User: A phenylalanine sits in a short helix near the C-terminus of deoxycytidylate deaminase, my target. I have a 92-residue minibinder for the surface around it.

Target: MKASTVLQIAYLVSQESKCCSWKVGAVIEKNGRIISTGYNGSPAGGVNCCDYAAEQGWLLNKPKHAIIQGHKPECVSFGSTDRFVLAKEHRSAHSEWSSKNEIHAELNAILFAARNGSSIEGATMYVTLSPCPDCAKAIAQSGIKKLVYCETYDKNKPGWDDILRNAGIEVFNVPKKNLNKLNWENINEFCGE

Starting binder: GPPPAVSEEEVFDELLRIARSGRDALEQADRYFDRNGIRSRRRRLIYKILLVLALEEAENSDDPREVREAFLERVRELLGNLGDQFERLISN

Backbone model:
Amino acid sequence: MKASTVLQIAYLVSQESKCCSWKVGAVIEKNGRIISTGYNGSPAGGVNCCDYAAEQGWLLNKPKHAIIQGHKPECVSFGSTDRFVLAKEHRSAHSEWSSKNEIHAELNAILFAARNGSSIEGATMYVTLSPCPDCAKAIAQSGIKKLVYCETYDKNKPGWDDILRNAGIEVFNVPKKNLNKLNWENINEFCGE
Amino acid sequence: GPPPAVSEEEVFDELLRIARSGRDALEQADRYFDRNGIRSRRRRLIYKILLVLALEEAENSDDPREVREAFLERVRELLGNLGDQFERLISN
């Protein structure tokens, strides 16, 4: 299975995320077969990101003219001209809440495989956004042997992948331009201002 | 009475038809889902993932029979491997 194909599947999976910041998708694949998928979100019974952010007053209404003013189309949700996006001044507060209350796509994919009784030893993880430090630690210990990512998380510091490489994990980037089966107007990956 | 529901076999055949056309595949699928009352976000996601696989198989062979057989085998593998997760998507 081509890396670009699996990564495009990860982008489709990411669209299930209800987060009002990054929407991230992950796919675990071995020997041409998909073992597991995951997207970021609250666990069962938890408040989802958009509802909590709305309660806190962190969201802005983005009118249709924001597209005309040079905002990326992927920050405008599918099928609507008005969308709620996370206000920039509240990104730190959202991130703090999210670290306690949301599960990242990578960890959800690993846990789903574990719950299904499926071994991920020697598998490849495809993720739409480069992992945070906590997810990188989990991946390093999971038996995954290769990580493929597309977008780079803006809060990653240089050397974010050292823990993976030290664990013998190969790390590859697939440029977004190679994802040619997607219509990027319909893919919403980041909804912050 | 209401019309019969579209069968999964009919959906798979349409995904294969869309894949052979080679352009605007995801948009064609959304129009097909709309016309046929396939409204569940989770079911539409599963079918779009299957469409991406059909597109890859259509790149591998010009023979529609080979594409269909390879596609159906991958569908069987995928649904068996992801059943728990897709059930969660459906049941929520």

Model: All structures and binding effects here are computed, not measured. Each step is compared with the template, the best design so far.

User: True or false: p.Arg41Ser + p.Leu45Lys strengthens binding.

Model: False; predicted binding is far weaker. Ser41 loses arginine's hydrogen bond to the target's Gln15 backbone. Lys45 forms a salt bridge with target Glu16 but gives up leucine's packing against Leu12, and the binder shifts.

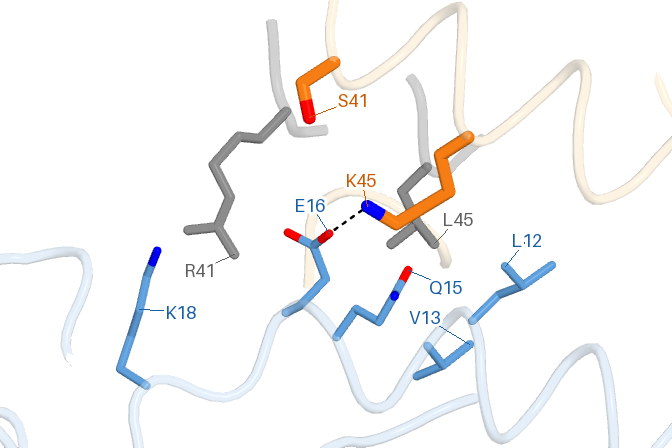
p.Arg41Ser + p.Leu45Lys near target Leu12, Gln15 and Glu16, with old side chains gray, new ones orange and target residues blue. In every panel, a dashed line is a polar contact in that particular model; the text counts only contacts that most of the models share.

User: Assume p.Ile49Trp + p.Leu55Gln were introduced. Is binding predicted to drop?

Model: Yes, it is predicted to drop. Trp49 reaches beyond target Ile9 to Leu12, Val13, Ile34 and Thr37, and Gln55 hydrogen-bonds to the target's Lys181 backbone. However, binder Leu78 and Leu82 leave target Ile34, perhaps displaced by the bulky ring.

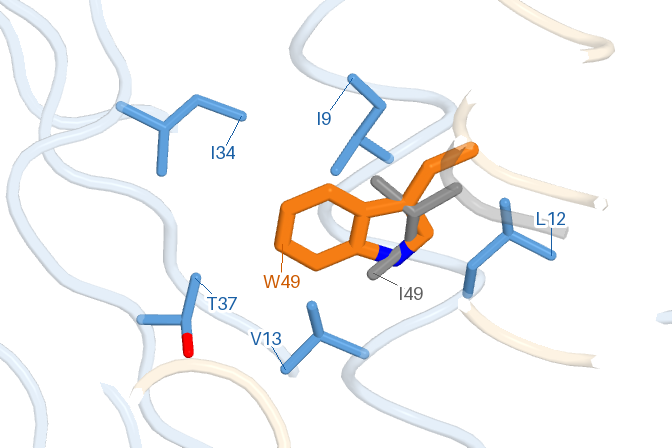
p.Ile49Trp among target Ile9, Leu12, Val13, Ile34 and Thr37.

User: Could p.Lys48Ala + p.Glu56Asp give a tighter hold?

Model: Yes, a tighter hold is predicted, making this the template. Lys48 only grazed target Leu12, whereas Ala48 nestles against Leu12 and Phe190. Asp56 keeps the hydrogen bond to target Thr5 and adds a salt bridge with Lys181. The shorter side chains may allow a closer fit, as binder Leu26 and Asp30 also reach Phe190.

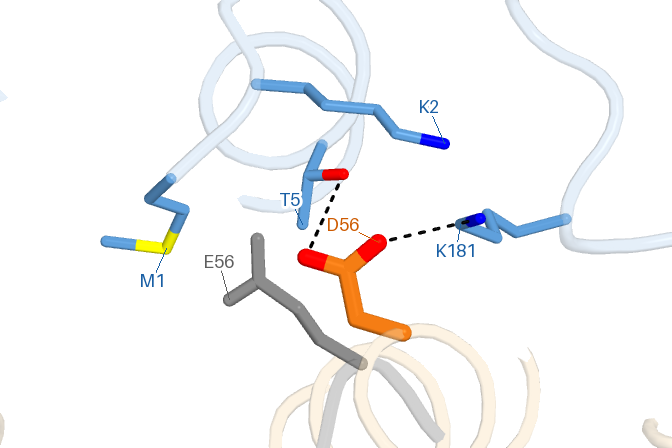
p.Glu56Asp beside target Lys2, Thr5 and Lys181.

User: Should I prioritize p.Leu45Pro + p.Asp56Ala?

Model: No; predicted binding falls sharply. The binder docks differently, with Pro45 against target Thr37 instead of Leu12, Gln15, Glu16 and Cys191. Proline may distort the binder's third helix, and Ala56 cannot make aspartate's polar bonds.

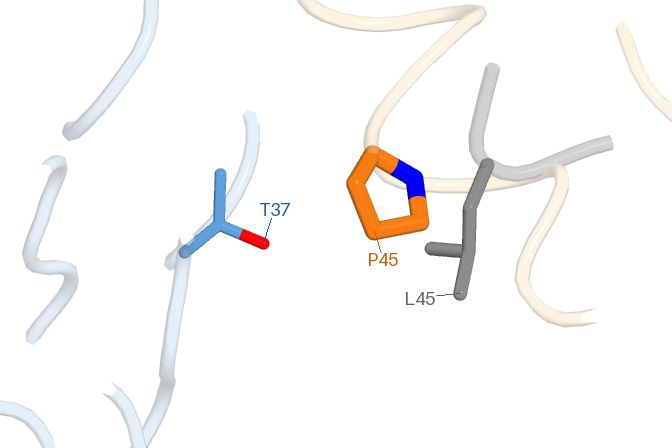
p.Leu45Pro near target Thr37, with the old binder laid onto the new pose.

User: State whether p.Asp56Asn + p.Glu59Val + p.Glu77Asp is favourable or unfavourable.

Model: Strongly unfavourable in the prediction. Asn56 still bonds to target Thr5, and Asp77 rests against target Arg33. But positions 56 and 59 lose their salt bridges to the target's Lys2 and Lys181, suggesting that those lysines need acidic partners.

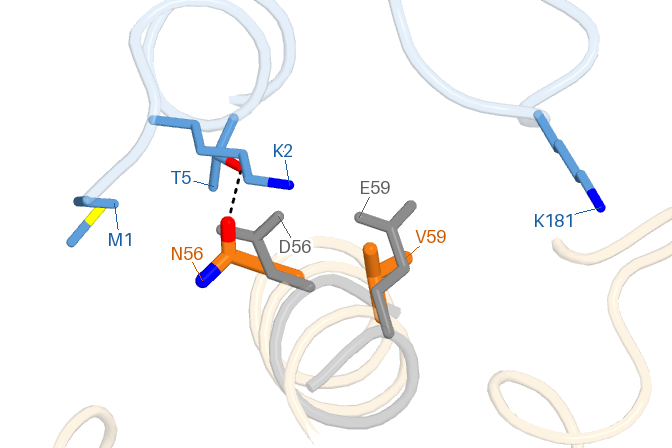
p.Asp56Asn + p.Glu59Val beside target Lys2, Thr5 and Lys181.

User: True or false: p.Arg41Gly + p.Arg44Lys + p.Leu45Gln strengthens binding.

Model: False; modelled binding is much weaker. Lys44 preserves arginine's contacts with target Phe190, but Gly41 has no lasting partner. Gln45 bonds to the target's Leu12 backbone while losing much of leucine's packing, and the pose shifts.

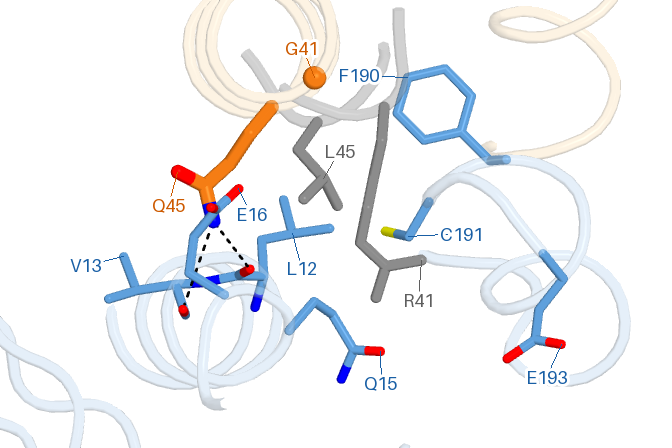
p.Arg41Gly + p.Leu45Gln near target Leu12, Gln15, Glu16 and Cys191.

User: Assume p.Arg74Ala + p.Ile90Leu were introduced. Is binding predicted to drop?

Model: Yes, a steep drop is predicted. Ala74 loses arginine's contact with target Met1, and Leu90 leaves target Val13, Glu16 and Tyr39 as the binder moves. These contacts alone hardly explain so large a loss.

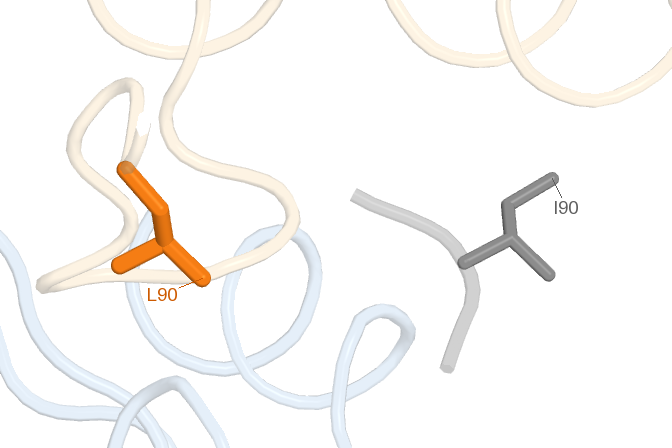
p.Ile90Leu, with the old binder laid onto the new pose and no target residue close enough to draw.

User: Could p.Leu45Ile + p.Ile46Gly + p.Glu77Asp give a tighter hold?

Model: Yes, the computed hold is tighter, and this becomes the template. Ile45 keeps a nonpolar side chain against target Gln15, Glu16 and Cys191, while position 46 makes no steady contact before or after. Asp77 forms a salt bridge with target Arg33, which Glu77 only brushed, and binder Arg41 gains hydrogen bonds. No single substitution can be credited.

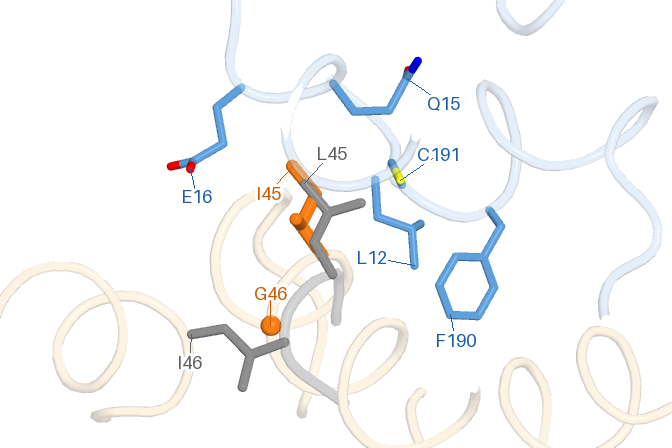
p.Leu45Ile + p.Ile46Gly near target Gln15, Glu16 and Cys191.

User: Should I prioritize p.Arg44Met + p.Ile45Lys?

Model: No; predicted binding falls steeply, with no reliable placement of the binder. Arg44 had bonded to the target's Phe190 backbone, which methionine's side chain cannot do. Lys45 would also put a charge where isoleucine packed.

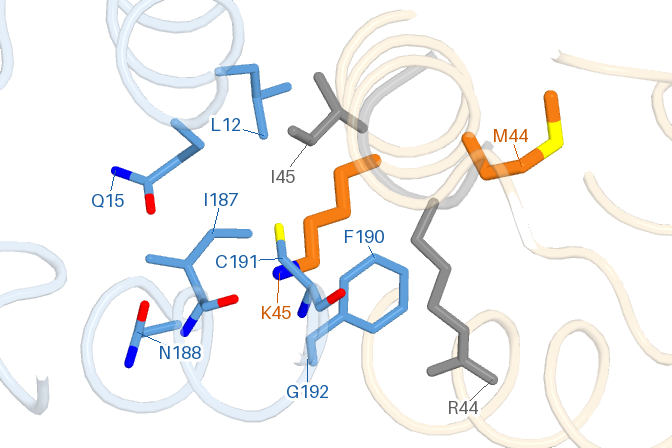
p.Arg44Met + p.Ile45Lys laid onto the template's pose, near target Gln15, Phe190 and Cys191.

User: State whether p.Leu26Tyr + p.Arg44Ala + p.Asn81Lys is favourable or unfavourable.

Model: It is predicted to be very unfavourable. Leu26 lay against target Leu182, Ile187 and Phe190, but Tyr26, possibly too large, has no steady contact in the shifted pose. Ala44 and Lys81 lose hydrogen bonds to the target's backbone at Phe190 and Ile34, respectively.

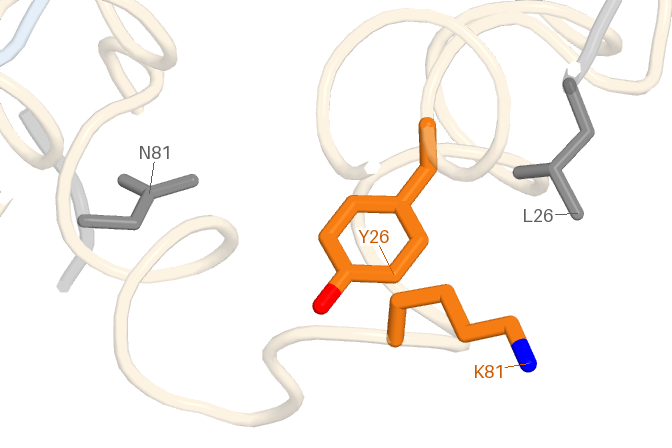
p.Leu26Tyr + p.Asn81Lys, with the old binder laid onto the new pose and no target residue close enough to draw.

User: True or false: p.Ala29Gly + p.Gln85Ala + p.Leu89Ile strengthens binding.

Model: False; binding is expected to weaken. Ala85 still touches target Phe112 but lacks glutamine's hydrogen bonds to Thr37, and Ile89 loses target Glu16. Gly29, like alanine, only skims target Phe190.

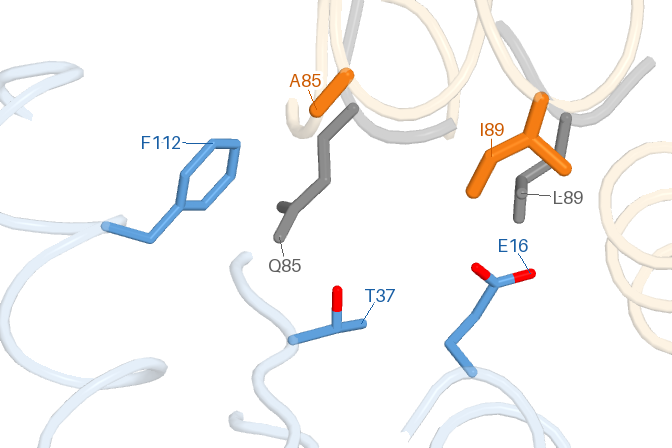
p.Gln85Ala + p.Leu89Ile near target Glu16, Thr37 and Phe112.

User: Assume p.Arg41Glu + p.Leu55Val + p.Leu89Ala were introduced. Is binding predicted to drop?

Model: Yes, it is predicted to drop a long way. Glu41 pairs with target Lys18, apparently a poor trade for arginine's hydrogen bonds to Gln15 and Gly192. Val55 stays against target Lys181, while Ala89 loses target Glu16.

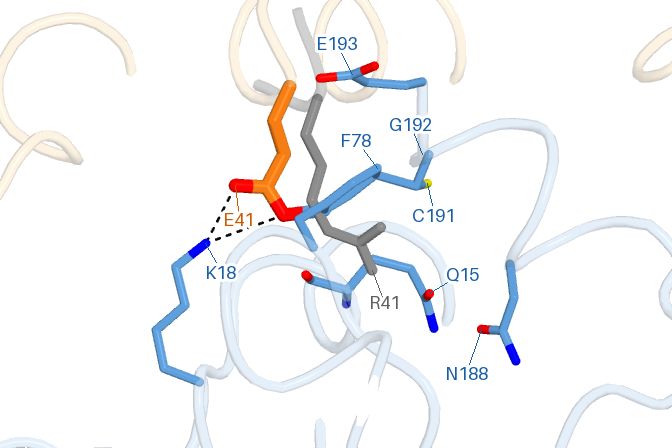
p.Arg41Glu near target Gln15, Lys18 and Gly192.

User: Could p.Ala29Met + p.Ile45Trp + p.Asp56Glu give a tighter hold?

Model: No, a far looser hold is predicted, and the binder's position becomes uncertain. All three side chains grow, so crowding is plausible: position 29 borders target Phe190, 45 meets Gln15 and Glu16, and 56 meets Thr5.

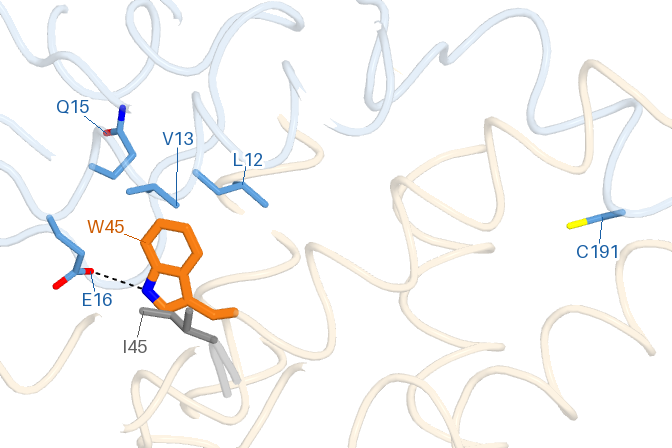
p.Ile45Trp near target Gln15, Glu16 and Cys191.

User: Should I prioritize p.Ile45Ser + p.Val52Tyr + p.Asn81Gln?

Model: No; modelled binding is much poorer. Ser45 and Gln81 keep only glancing contacts. Tyr52 spreads from target Ile9 onto Thr5, Gln8, Leu12 and Lys181, but may wedge the surfaces apart, since binder Leu26 leaves target Ile187 and Phe190.

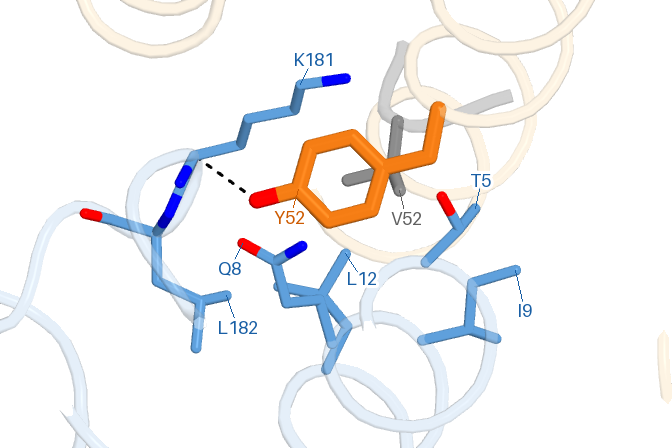
p.Val52Tyr among target Thr5, Gln8, Ile9, Leu12 and Lys181.

User: State whether p.Ile49Leu + p.Arg74Met + p.Gln85Met is favourable or unfavourable.

Model: Unfavourable, as predicted. Leu49 keeps target Ile9 but loses Leu12. The methionines retain their packing, yet cannot replace the hydrogen bonds from Arg74 to the target's Gly32 backbone and from Gln85 to its Thr37.

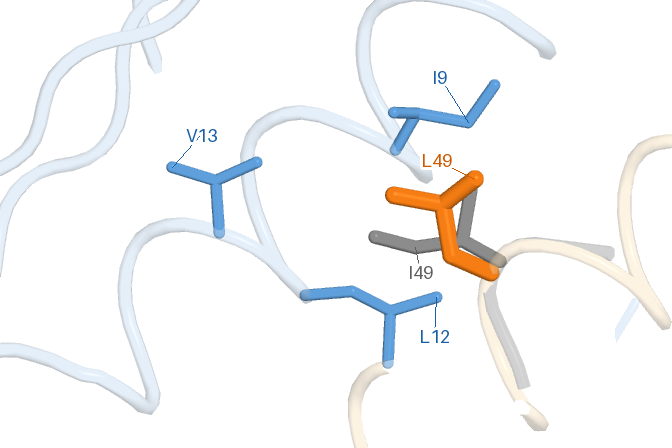
p.Ile49Leu beside target Ile9, Leu12 and Val13.

User: True or false: p.Asp77Glu + p.Asn81Thr strengthens binding.

Model: False; predicted binding is essentially unchanged, so the template stays. Glu77 keeps the salt bridge with target Arg33. Thr81 loses the link to target Asn116 but still bonds to the Ile34 backbone and touches Ile35, which may suffice.

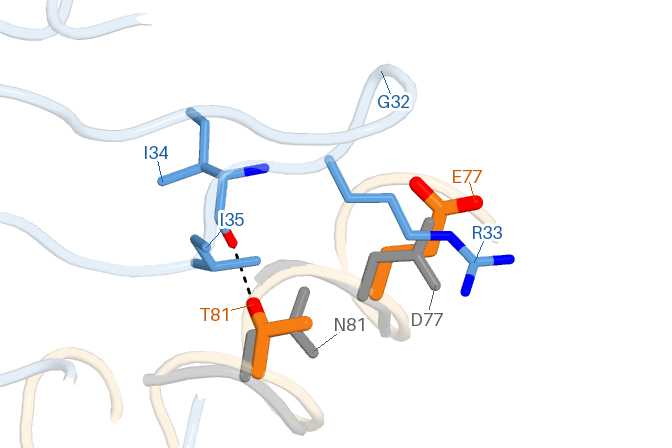
p.Asp77Glu + p.Asn81Thr beside target Arg33, Ile34 and Ile35.

User: Assume p.Ala48Ile + p.Leu51Tyr + p.Asp56Asn were introduced. Is binding predicted to drop?

Model: Yes, a severe drop is predicted, with no dependable pose. Ile48 and Tyr51 may overfill the spaces by target Phe190 and Leu182, while Asn56 removes the charge that paired with target Lys181.

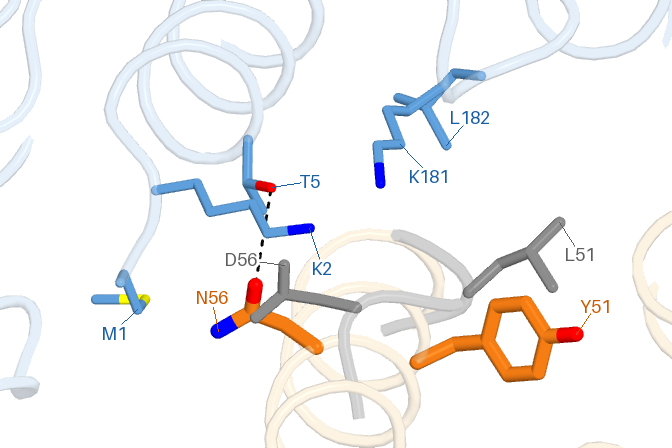
p.Leu51Tyr + p.Asp56Asn near target Thr5, Lys181 and Leu182.

User: Which design is best overall, and what does this target want?

Model: The best carries p.Leu45Ile + p.Ile46Gly + p.Lys48Ala + p.Glu56Asp + p.Glu77Asp. It is predicted to bind far better than the start, with a confidently modelled interface.

Final binder: GPPPAVSEEEVFDELLRIARSGRDALEQADRYFDRNGIRSRRRRIGYAILLVLALDEAENSDDPREVREAFLERVRDLLGNLGDQFERLISN

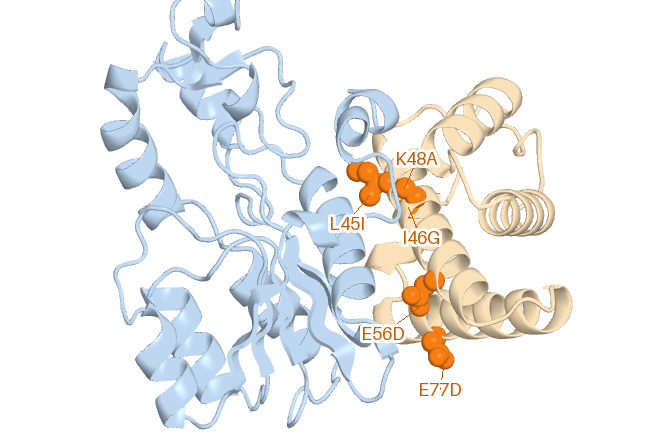
The final complex, with the target pale blue, the binder pale orange and side chains that differ from the start as orange spheres.

The substitutions came in groups, so individual preferences are inferences. The predictions favor a compact nonpolar centre: binder Leu26 and a small Ala48 against target Phe190, Ile49 and Val52 against target Ile9, and isoleucine or leucine at 45.

Around it, they favor acidic binder residues at 56, 59 and 77, facing the target's Lys181, Lys2 and Arg33. Hydrogen-bonding side chains complete the interface: Arg41 to target Gln15 and Gly192, Arg44 to Phe190, Arg74 to Gly32, Asn81 or Thr81 to Ile34, and Gln85 to Thr37.

The predictions disfavor large aromatics in the centre, proline or polar residues at 45, and removing the charges at 56 and 59 or the arginine at 41.